The target is an HNH nuclease domain-containing protein from a marine sediment metagenome, and the sequence used here may be a single domain of it.

Target sequence: MAIVTMSTRERFFSHVEKTDRCWLWTAYKDKDGYGVFHFVRRRQGIRKRLRAHRWSYEHHFGPIPKGYLIDHICRTSACVRPTHLRVVTPRENTILNSHSWQAHNAAKTHCKRGHPLTGANVRIHHRKDRPGCIERHCRKCGAARVRALRAARG

The binder is a helical miniprotein of 94 residues.

Starting sequence: SDYARWFARSFTKRTLARMIRNIAKLSAPELARRIAELRRENPEAARLVLEAIGADSRRRPIRELVRLLARLSARDRYRVGRSIAEISEAGMSQ

Structure prediction before any mutation:
């Protein structure tokens, strides 16, 4: 009877659920939701671990340039689908996260409570920690929060 | 744009060579189906991918593929590049 040994590639994909869009990691994830792939079947006790999306990118496209990060185009941290991943510098990663948040905020037509983010109901706020980013805040929700705070004080 | 940056870093001569190796892993029926899809998007790209799979030397068809992609509009470059990468994804996971 032969011992059946899975290749590293086979083991990787055994932890992947392919959906119509994303390829979702189904094994251990770190606290930020990134998949972690352990190379537990190896050479004389040499064990390696790597973020699963980095392994997937390298296996498909080739080595990630030193000093670069991998960003998820799909915004799904557990995704390991190579075409949903892009190589970015640390500076680009910071900017893209800032612009992605800003773009999402700018695209909103209503606040989470359903008030229109238009005209007199919109307050513009510029974030000092993210230059070039603006926020659109619902004035009605802000007023309700202030009213609730004042009522709680008595 | 985000997709232009994705393309520039993910579609070089080296990465295309690796994608061709992945595509070459597909069975003949699956390859034919996927190439037919690519052919509908860009017949020259489909021809160059097939040439690269079957060639003794992949240098020329890959160089021509790089030149082809560079001549496309940003929209077509993304679309064709994504199609090639998706075929490679299928080969990678087979």
């Amino acid at each position: 009877m032969a011992i059946v040994t899975m290749s590293t590639r086979e083991r990787f994909f055994s932890h992947v659920e392919k959906t119509d869009r994303c390829w979702l990691w189904t094994a251990y994830k770190d606290k930020d939701g990134y998949g972690v792939f352990h190379f537990v079947r190896r050479r004389q006790g040499i064990r390696k671990r790597l973020r699963a999306h980095r392994w997937s990118y390298e296996h498909h496209f080739g080595p990630i340039p030193k000093g670069y990060l991998i960003d998820h185009i799909c915004r799904t941290s557990a995704c390991v689908r190579p075409t949903h991943l892009r190589v970015v510098t640390p500076r680009e990663n910071t900017i893209l996260n800032s612009h992605s948040w800003q773009a999402h905020n700018a695209a909103k037509t209503h606040c989470k409570r359903g008030h229109p983010l238009t005209g007199a109901n919109v307050r513009i706020h510029h974030r000092k920690d993210r230059p070039g980013c603006i926020e659109r805040h619902c004035r009605k929700c802000g007023a309700a929060r202030v009213r609730a705070l004042r009522a709680a004080r008595g | 744009s985000d997709y232009a940056r994705w393309f520039a870093r993910s579609f070089t001569k080296r990465t295309l060579a690796r994608m061709i190796r992945n595509i070459a892993k597909l069975s003949a029926p699956e390859l034919a189906r996927r190439i037919a899809e690519l052919r509908r998007e860009n017949p020259e790209a489909a021809r160059l991918v097939l040439e690269a799979i079957g060639a003794d030397s992949r240098r020329r068809p890959i160089r021509e593929l790089v030149r082809l992609l560079a001549r496309l509009s940003a929209r077509d470059r993304y679309r064709v590049g994504r199609s090639i990468a998706e075929i490679s994804e299928a080969g990678m996971s087979q």

The site on the target centres on a helix bearing Tyr57, His59, His60 and Phe61. Around it lie Arg9, Phe13, Lys18 and Trp23, a loop containing Arg81 to Thr83, and a strand containing Leu85 to Val87. The starting binder meets this surface mainly through helices 1, 2 and 6.

Each variant makes one substitution in the parent, the best binder so far. All structures and binding effects are computed, and confirming them would take experiments.

## Glutamine in place of Met19

Once glutamine is in place of Met19, affinity is predicted to be lower. The methionine, in binder helix 2, lies against target His60 and Phe61. Glutamine reaches only His60, and binder Glu89 loses its backbone hydrogen bond to that histidine. A polar amide is probably a poorer partner for the Phe61 ring than methionine's nonpolar chain. Met19 stays.

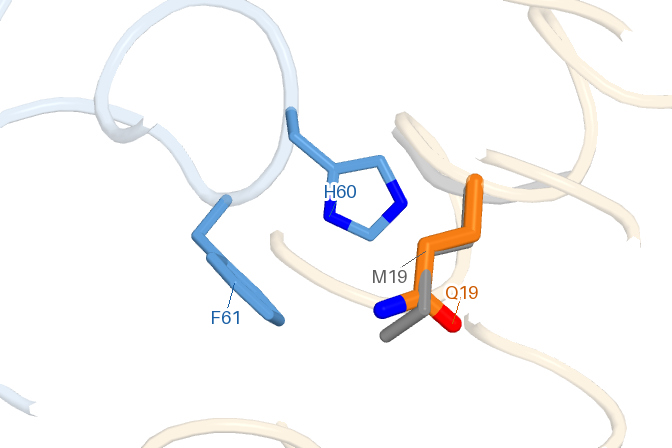
Glutamine (orange) in place of binder Met19 (gray), with target His60 and Phe61 in blue. Here and below, any dashes link polar atoms that lie close in one sampled model; only those that persist from model to model count as bonds in the text.

## Phenylalanine in place of Ala85

With phenylalanine in place of Ala85, the modelled binder appears to bind the target far less tightly. In the parent, this helix 6 alanine hydrogen-bonds through its backbone to target His60. The variant has no reliable bound structure, but a backbone that close to the target plausibly leaves little room for a large ring. The substitution is dropped.

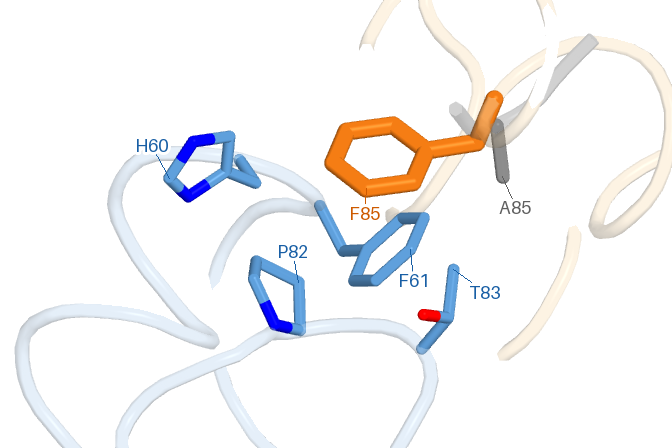
Phenylalanine in place of binder Ala85, with target His60, Phe61, Pro82 and Thr83.

## Isoleucine in place of Ala85

With the parent as the baseline, isoleucine in place of Ala85 sharply lowers predicted affinity. This variant cannot be placed on the target with confidence either. Isoleucine is smaller than phenylalanine, but it branches next to the backbone and may still crowd the approach to target His60. The parent is unchanged.

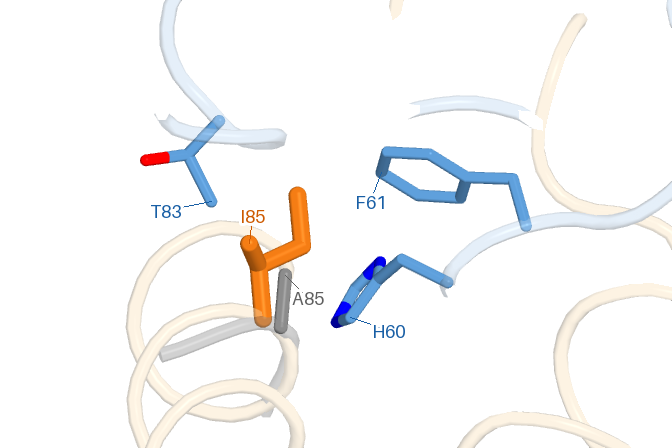
Isoleucine in place of binder Ala85, overlaid on the parent's pose, with target His60, Phe61 and Thr83.

## Histidine in place of Met92

Once histidine is in place of Met92, affinity is expected to be much lower. Near the end of binder helix 6, the methionine nestles among target Phe13, His59, His60 and Pro82, and its backbone hydrogen-bonds to target Arg9. No dependable complex emerges with histidine. This ring-lined patch probably suits a flexible, nonpolar chain better than a rigid, polar ring. Met92 is retained.

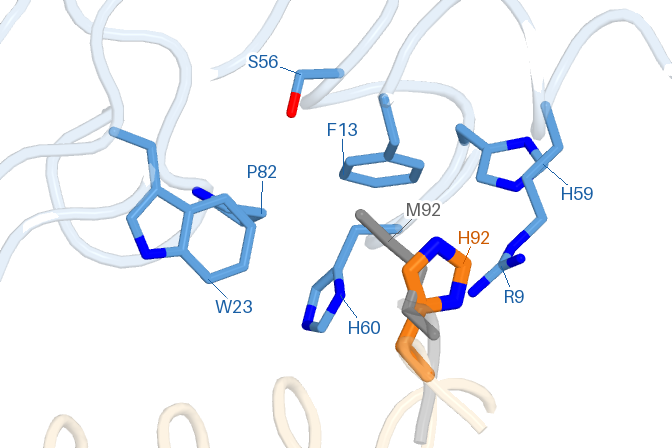
Histidine in place of binder Met92, with target Arg9, Phe13, Trp23, Ser56, His59, His60 and Pro82.

## Glutamine in place of Ser10

With glutamine in place of Ser10, the binder is predicted to bind more tightly. The serine, in the loop after binder helix 1, hydrogen-bonds to target Tyr57 and touches Phe61. Glutamine keeps the hydrogen bond and rests against target Tyr57 and Val87 instead. Its longer reach may outweigh losses elsewhere: binder Arg5 gives up a salt bridge to target Glu92, and binder Glu89 its packing against target His60. This variant becomes the parent.

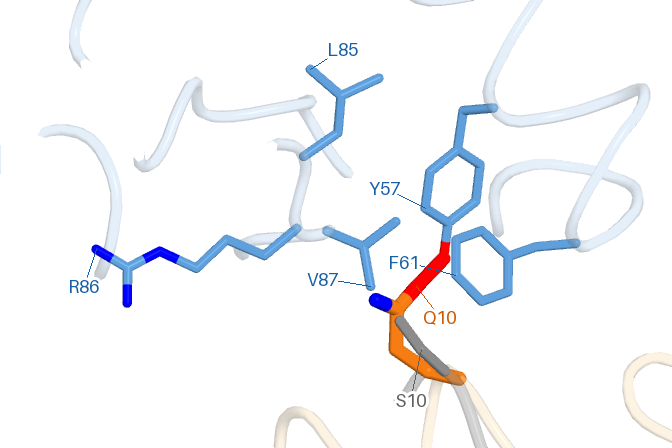
Glutamine in place of binder Ser10, with target Tyr57, Phe61, Leu85, Arg86 and Val87.

## Asparagine in place of Arg18

Relative to the parent, asparagine in place of Arg18 raises computed affinity. The arginine, in binder helix 2, lies along target His60, Phe61 and Gly62. Asparagine touches only Phe61 but adds a hydrogen bond to its backbone. A short amide that meets the end of the target helix may be worth more than the broad contact of a long, mobile chain. Asn18 is carried forward.

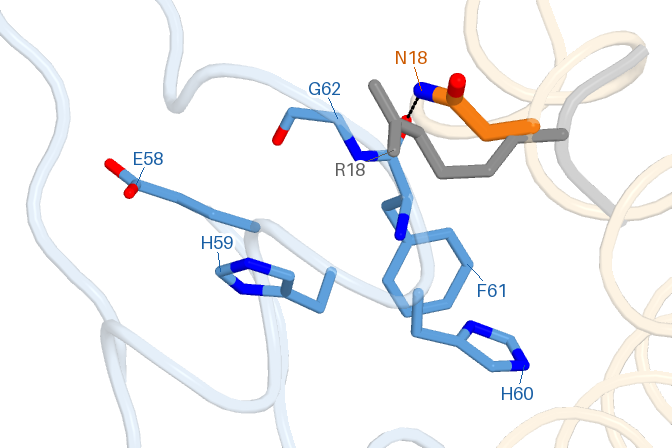
Asparagine in place of binder Arg18, with target Glu58, His59, His60, Phe61 and Gly62.

## Arginine in place of Lys25

Once arginine is in place of Lys25, predicted affinity is higher. Either residue puts a positive charge from binder helix 2 near target Arg9, but arginine also packs against it. Flat guanidinium groups can stack despite their like charge, which may help here.

Helix 1 contacts also shift. Binder Trp6 gains contact with target Tyr57 and Val87, while the binder's own Arg9 loses target Tyr68, Val87 and its salt bridge to Glu92. The benefit therefore need not be local. Arg25 joins the parent.

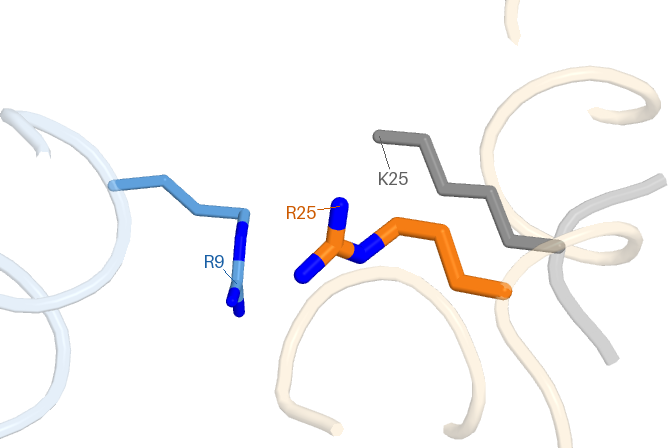
Arginine in place of binder Lys25, with target Arg9.

## Histidine in place of Ala85

With histidine in place of Ala85, the modelled binder appears to bind less tightly. Where alanine offers a backbone hydrogen bond to target His60, histidine hydrogen-bonds to His60 and presses against His60, Phe61 and Thr83. However, binder Tyr3 loses contact with target Arg86, and binder Phe7 and Met19 with target Phe61. Accommodating the ring seems to cost packing elsewhere, and the substitution is set aside.

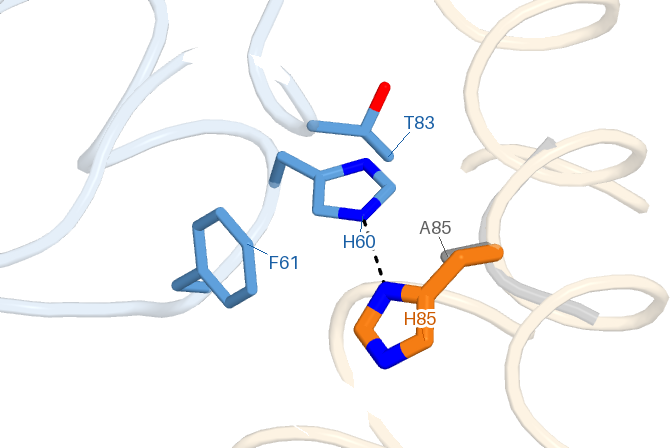
Histidine in place of binder Ala85, with target His60, Phe61 and Thr83.

## Histidine in place of Ser88

With the parent as the baseline, histidine in place of Ser88 greatly lowers expected affinity. The serine, in binder helix 6, sits against target His60 and hydrogen-bonds to it. The variant's binding geometry is uncertain, though a ring may simply be too large for so close a contact. Ser88 stays.

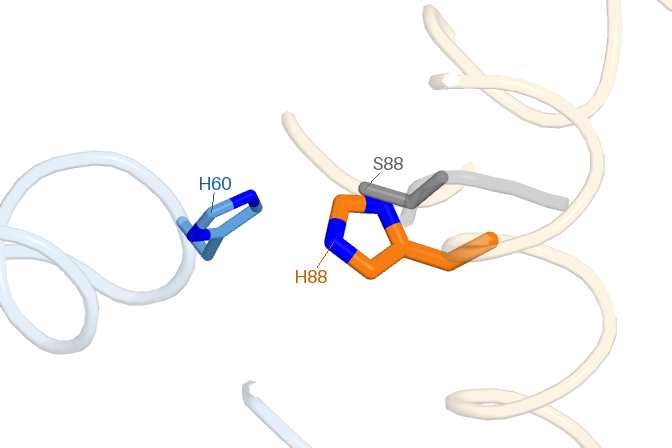
Histidine in place of binder Ser88, with target His60.

## Threonine in place of Ala85

Once threonine is in place of Ala85, affinity is predicted to be far lower. Threonine touches target His60 and Thr83 but lacks alanine's backbone hydrogen bond to His60. Binder Phe7 also loses target Phe61, and binder Asn22 loses a hydrogen bond to the backbone of target His59. As with isoleucine, branching beside the backbone may fit this helical position poorly. The parent stands.

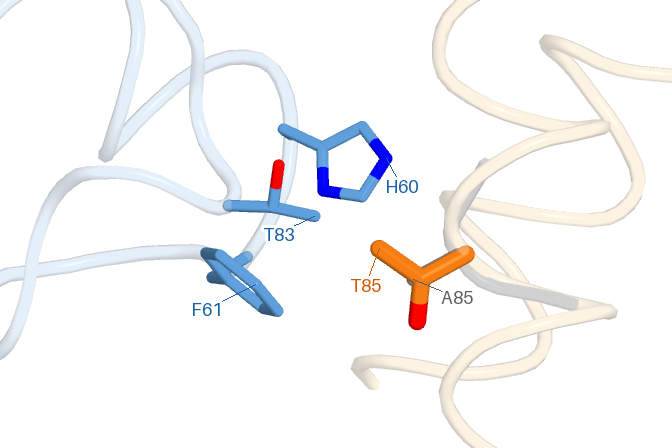
Threonine in place of binder Ala85, with target His60, Phe61 and Thr83.

## Serine in place of Glu89

With serine in place of Glu89, the binder is expected to bind much less tightly. From helix 6, the glutamate lies against target Trp23, Arg81, Pro82 and Thr83, forms a salt bridge with Arg81, and hydrogen-bonds to the side chain and backbone of Thr83. Of these partners serine keeps only Trp23 and Pro82, while adding hydrogen bonds to target His60.

Binder Glu86 picks up bonds to target Arg81 and Thr83, and binder Gln10 regains its bond to target Tyr57, but binder Tyr3, Phe7 and Met92 lose contacts. The rearrangement apparently cannot replace a well-placed carboxylate. Glu89 is kept.

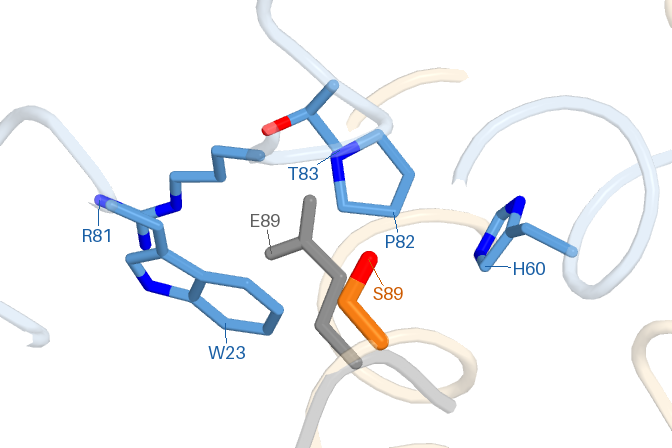
Serine in place of binder Glu89, with target Trp23, His60, Arg81, Pro82 and Thr83.

## Serine in place of Ala85

Compared with the parent, serine in place of Ala85 raises predicted affinity. Serine only grazes target His60 and Thr83, without alanine's backbone hydrogen bond, and binder Ser88 and Met92 no longer pack against target His60. Its small, unbranched shape probably lets it fit, but the contacts do not explain the gain. Ser85 is carried forward.

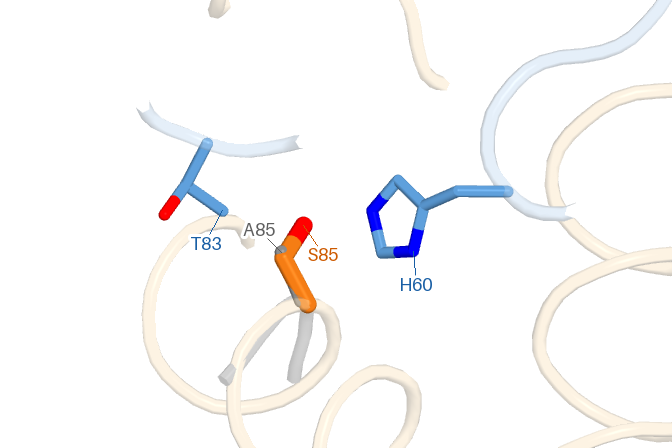
Serine in place of binder Ala85, with target His60 and Thr83.

## Leucine in place of Ser88

Once leucine is in place of Ser88, computed affinity is much lower. The parent's serine hydrogen-bonds to target His60, which a leucine side chain cannot do, and the variant yields no trustworthy bound arrangement. Since polar histidine also fares badly here, bulk is a likely common cause. Ser88 remains.

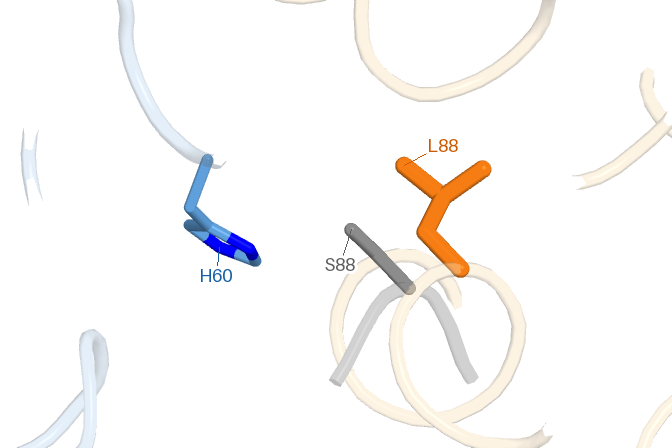
Leucine in place of binder Ser88, overlaid on the parent's pose, with target His60.

## Isoleucine in place of Thr15

With isoleucine in place of Thr15, the modelled binder appears to bind far less tightly. Both residues rest against target Phe61 from binder helix 2, so the contacts leave the drop unexplained. Threonine's hydroxyl or smaller size may matter to the binder's own local shape. Thr15 is retained.

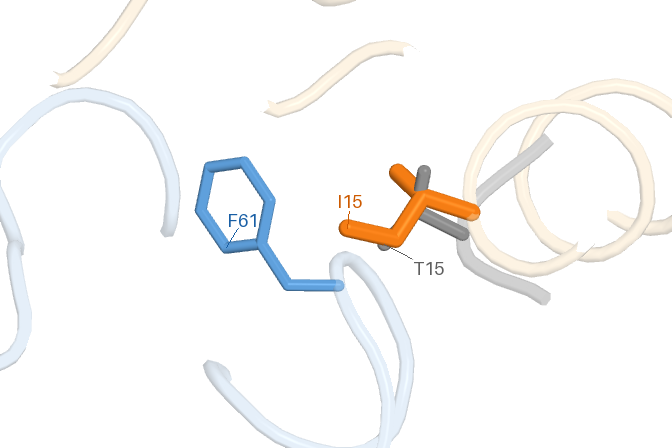
Isoleucine in place of binder Thr15, with target Phe61.

## Serine in place of Arg82

With the parent as the baseline, serine in place of Arg82 lowers predicted affinity. The arginine, in binder helix 6, only brushes target Thr83. Serine makes no consistent contact, and binder Ser93 loses its packing against target Lys18. With so little direct contact at stake, the effect may come from how the helix is seated. Arg82 stays.

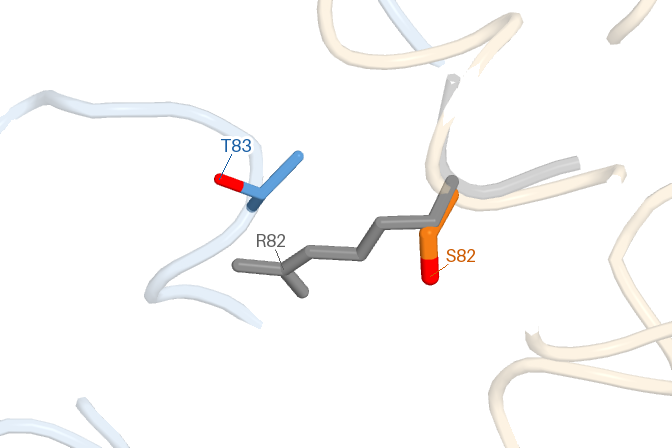
Serine in place of binder Arg82, with target Thr83.

## Tyrosine in place of Ser85

Once tyrosine is in place of Ser85, affinity is expected to be far lower. Serine sits lightly beside target His60 and Thr83, whereas the tyrosine variant cannot be positioned reliably. As with phenylalanine, the ring probably exceeds the available space. Ser85 is kept.

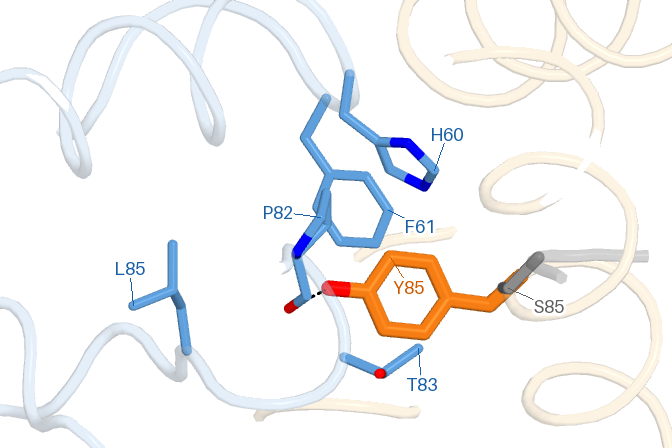
Tyrosine in place of binder Ser85, with target His60, Phe61, Pro82, Thr83 and Leu85.

## The resulting design

The best design overall carries glutamine in place of Ser10, asparagine in place of Arg18, arginine in place of Lys25 and serine in place of Ala85. It is predicted to bind far better than the starting design, and its interface is modelled with confidence.

Final sequence: SDYARWFARQFTKRTLANMIRNIARLSAPELARRIAELRRENPEAARLVLEAIGADSRRRPIRELVRLLARLSARDRYRVGRSISEISEAGMSQ

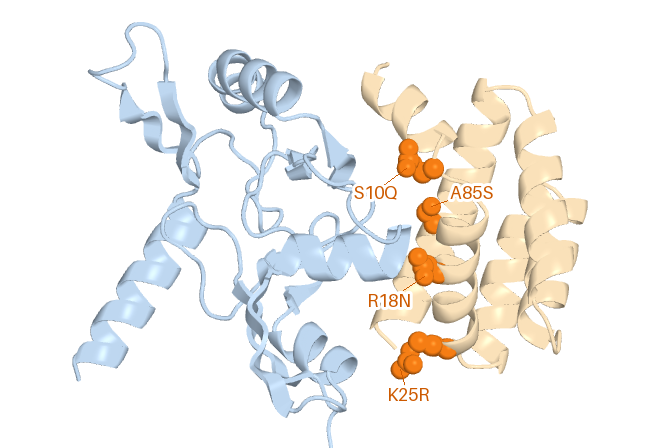
The whole final complex, with the target pale blue, the binder pale orange and the side chains that differ from the start as orange spheres.

## What the target wants from a binder

The predictions favor a binder whose helix 6 sits close to target His60 and the Arg81 to Thr83 loop. Glutamate at binder position 89 supplies the salt bridge and hydrogen bonds to that loop, and flexible, nonpolar methionine at 92 fits among target Phe13, His59 and Pro82. Binder positions 85 and 88 do best with small, unbranched residues, serine being the best tried at each.

They also favor keeping target Phe61 covered, as binder Trp6, Phe7, Gln10, Thr15 and Met19 do in the final model. Amides are preferred at binder positions 10 and 18, although the hydrogen bonds seen on their introduction do not persist in that model. Arginine is preferred to lysine at 25, beside target Arg9, and to serine at 82.

The predictions argue against rings or branched side chains at binder positions 85 and 88, polar replacements for Met19 and Met92, shortening Glu89 to serine, and isoleucine at 15. Added contacts at one position are best avoided when they come at the cost of packing around target Phe61.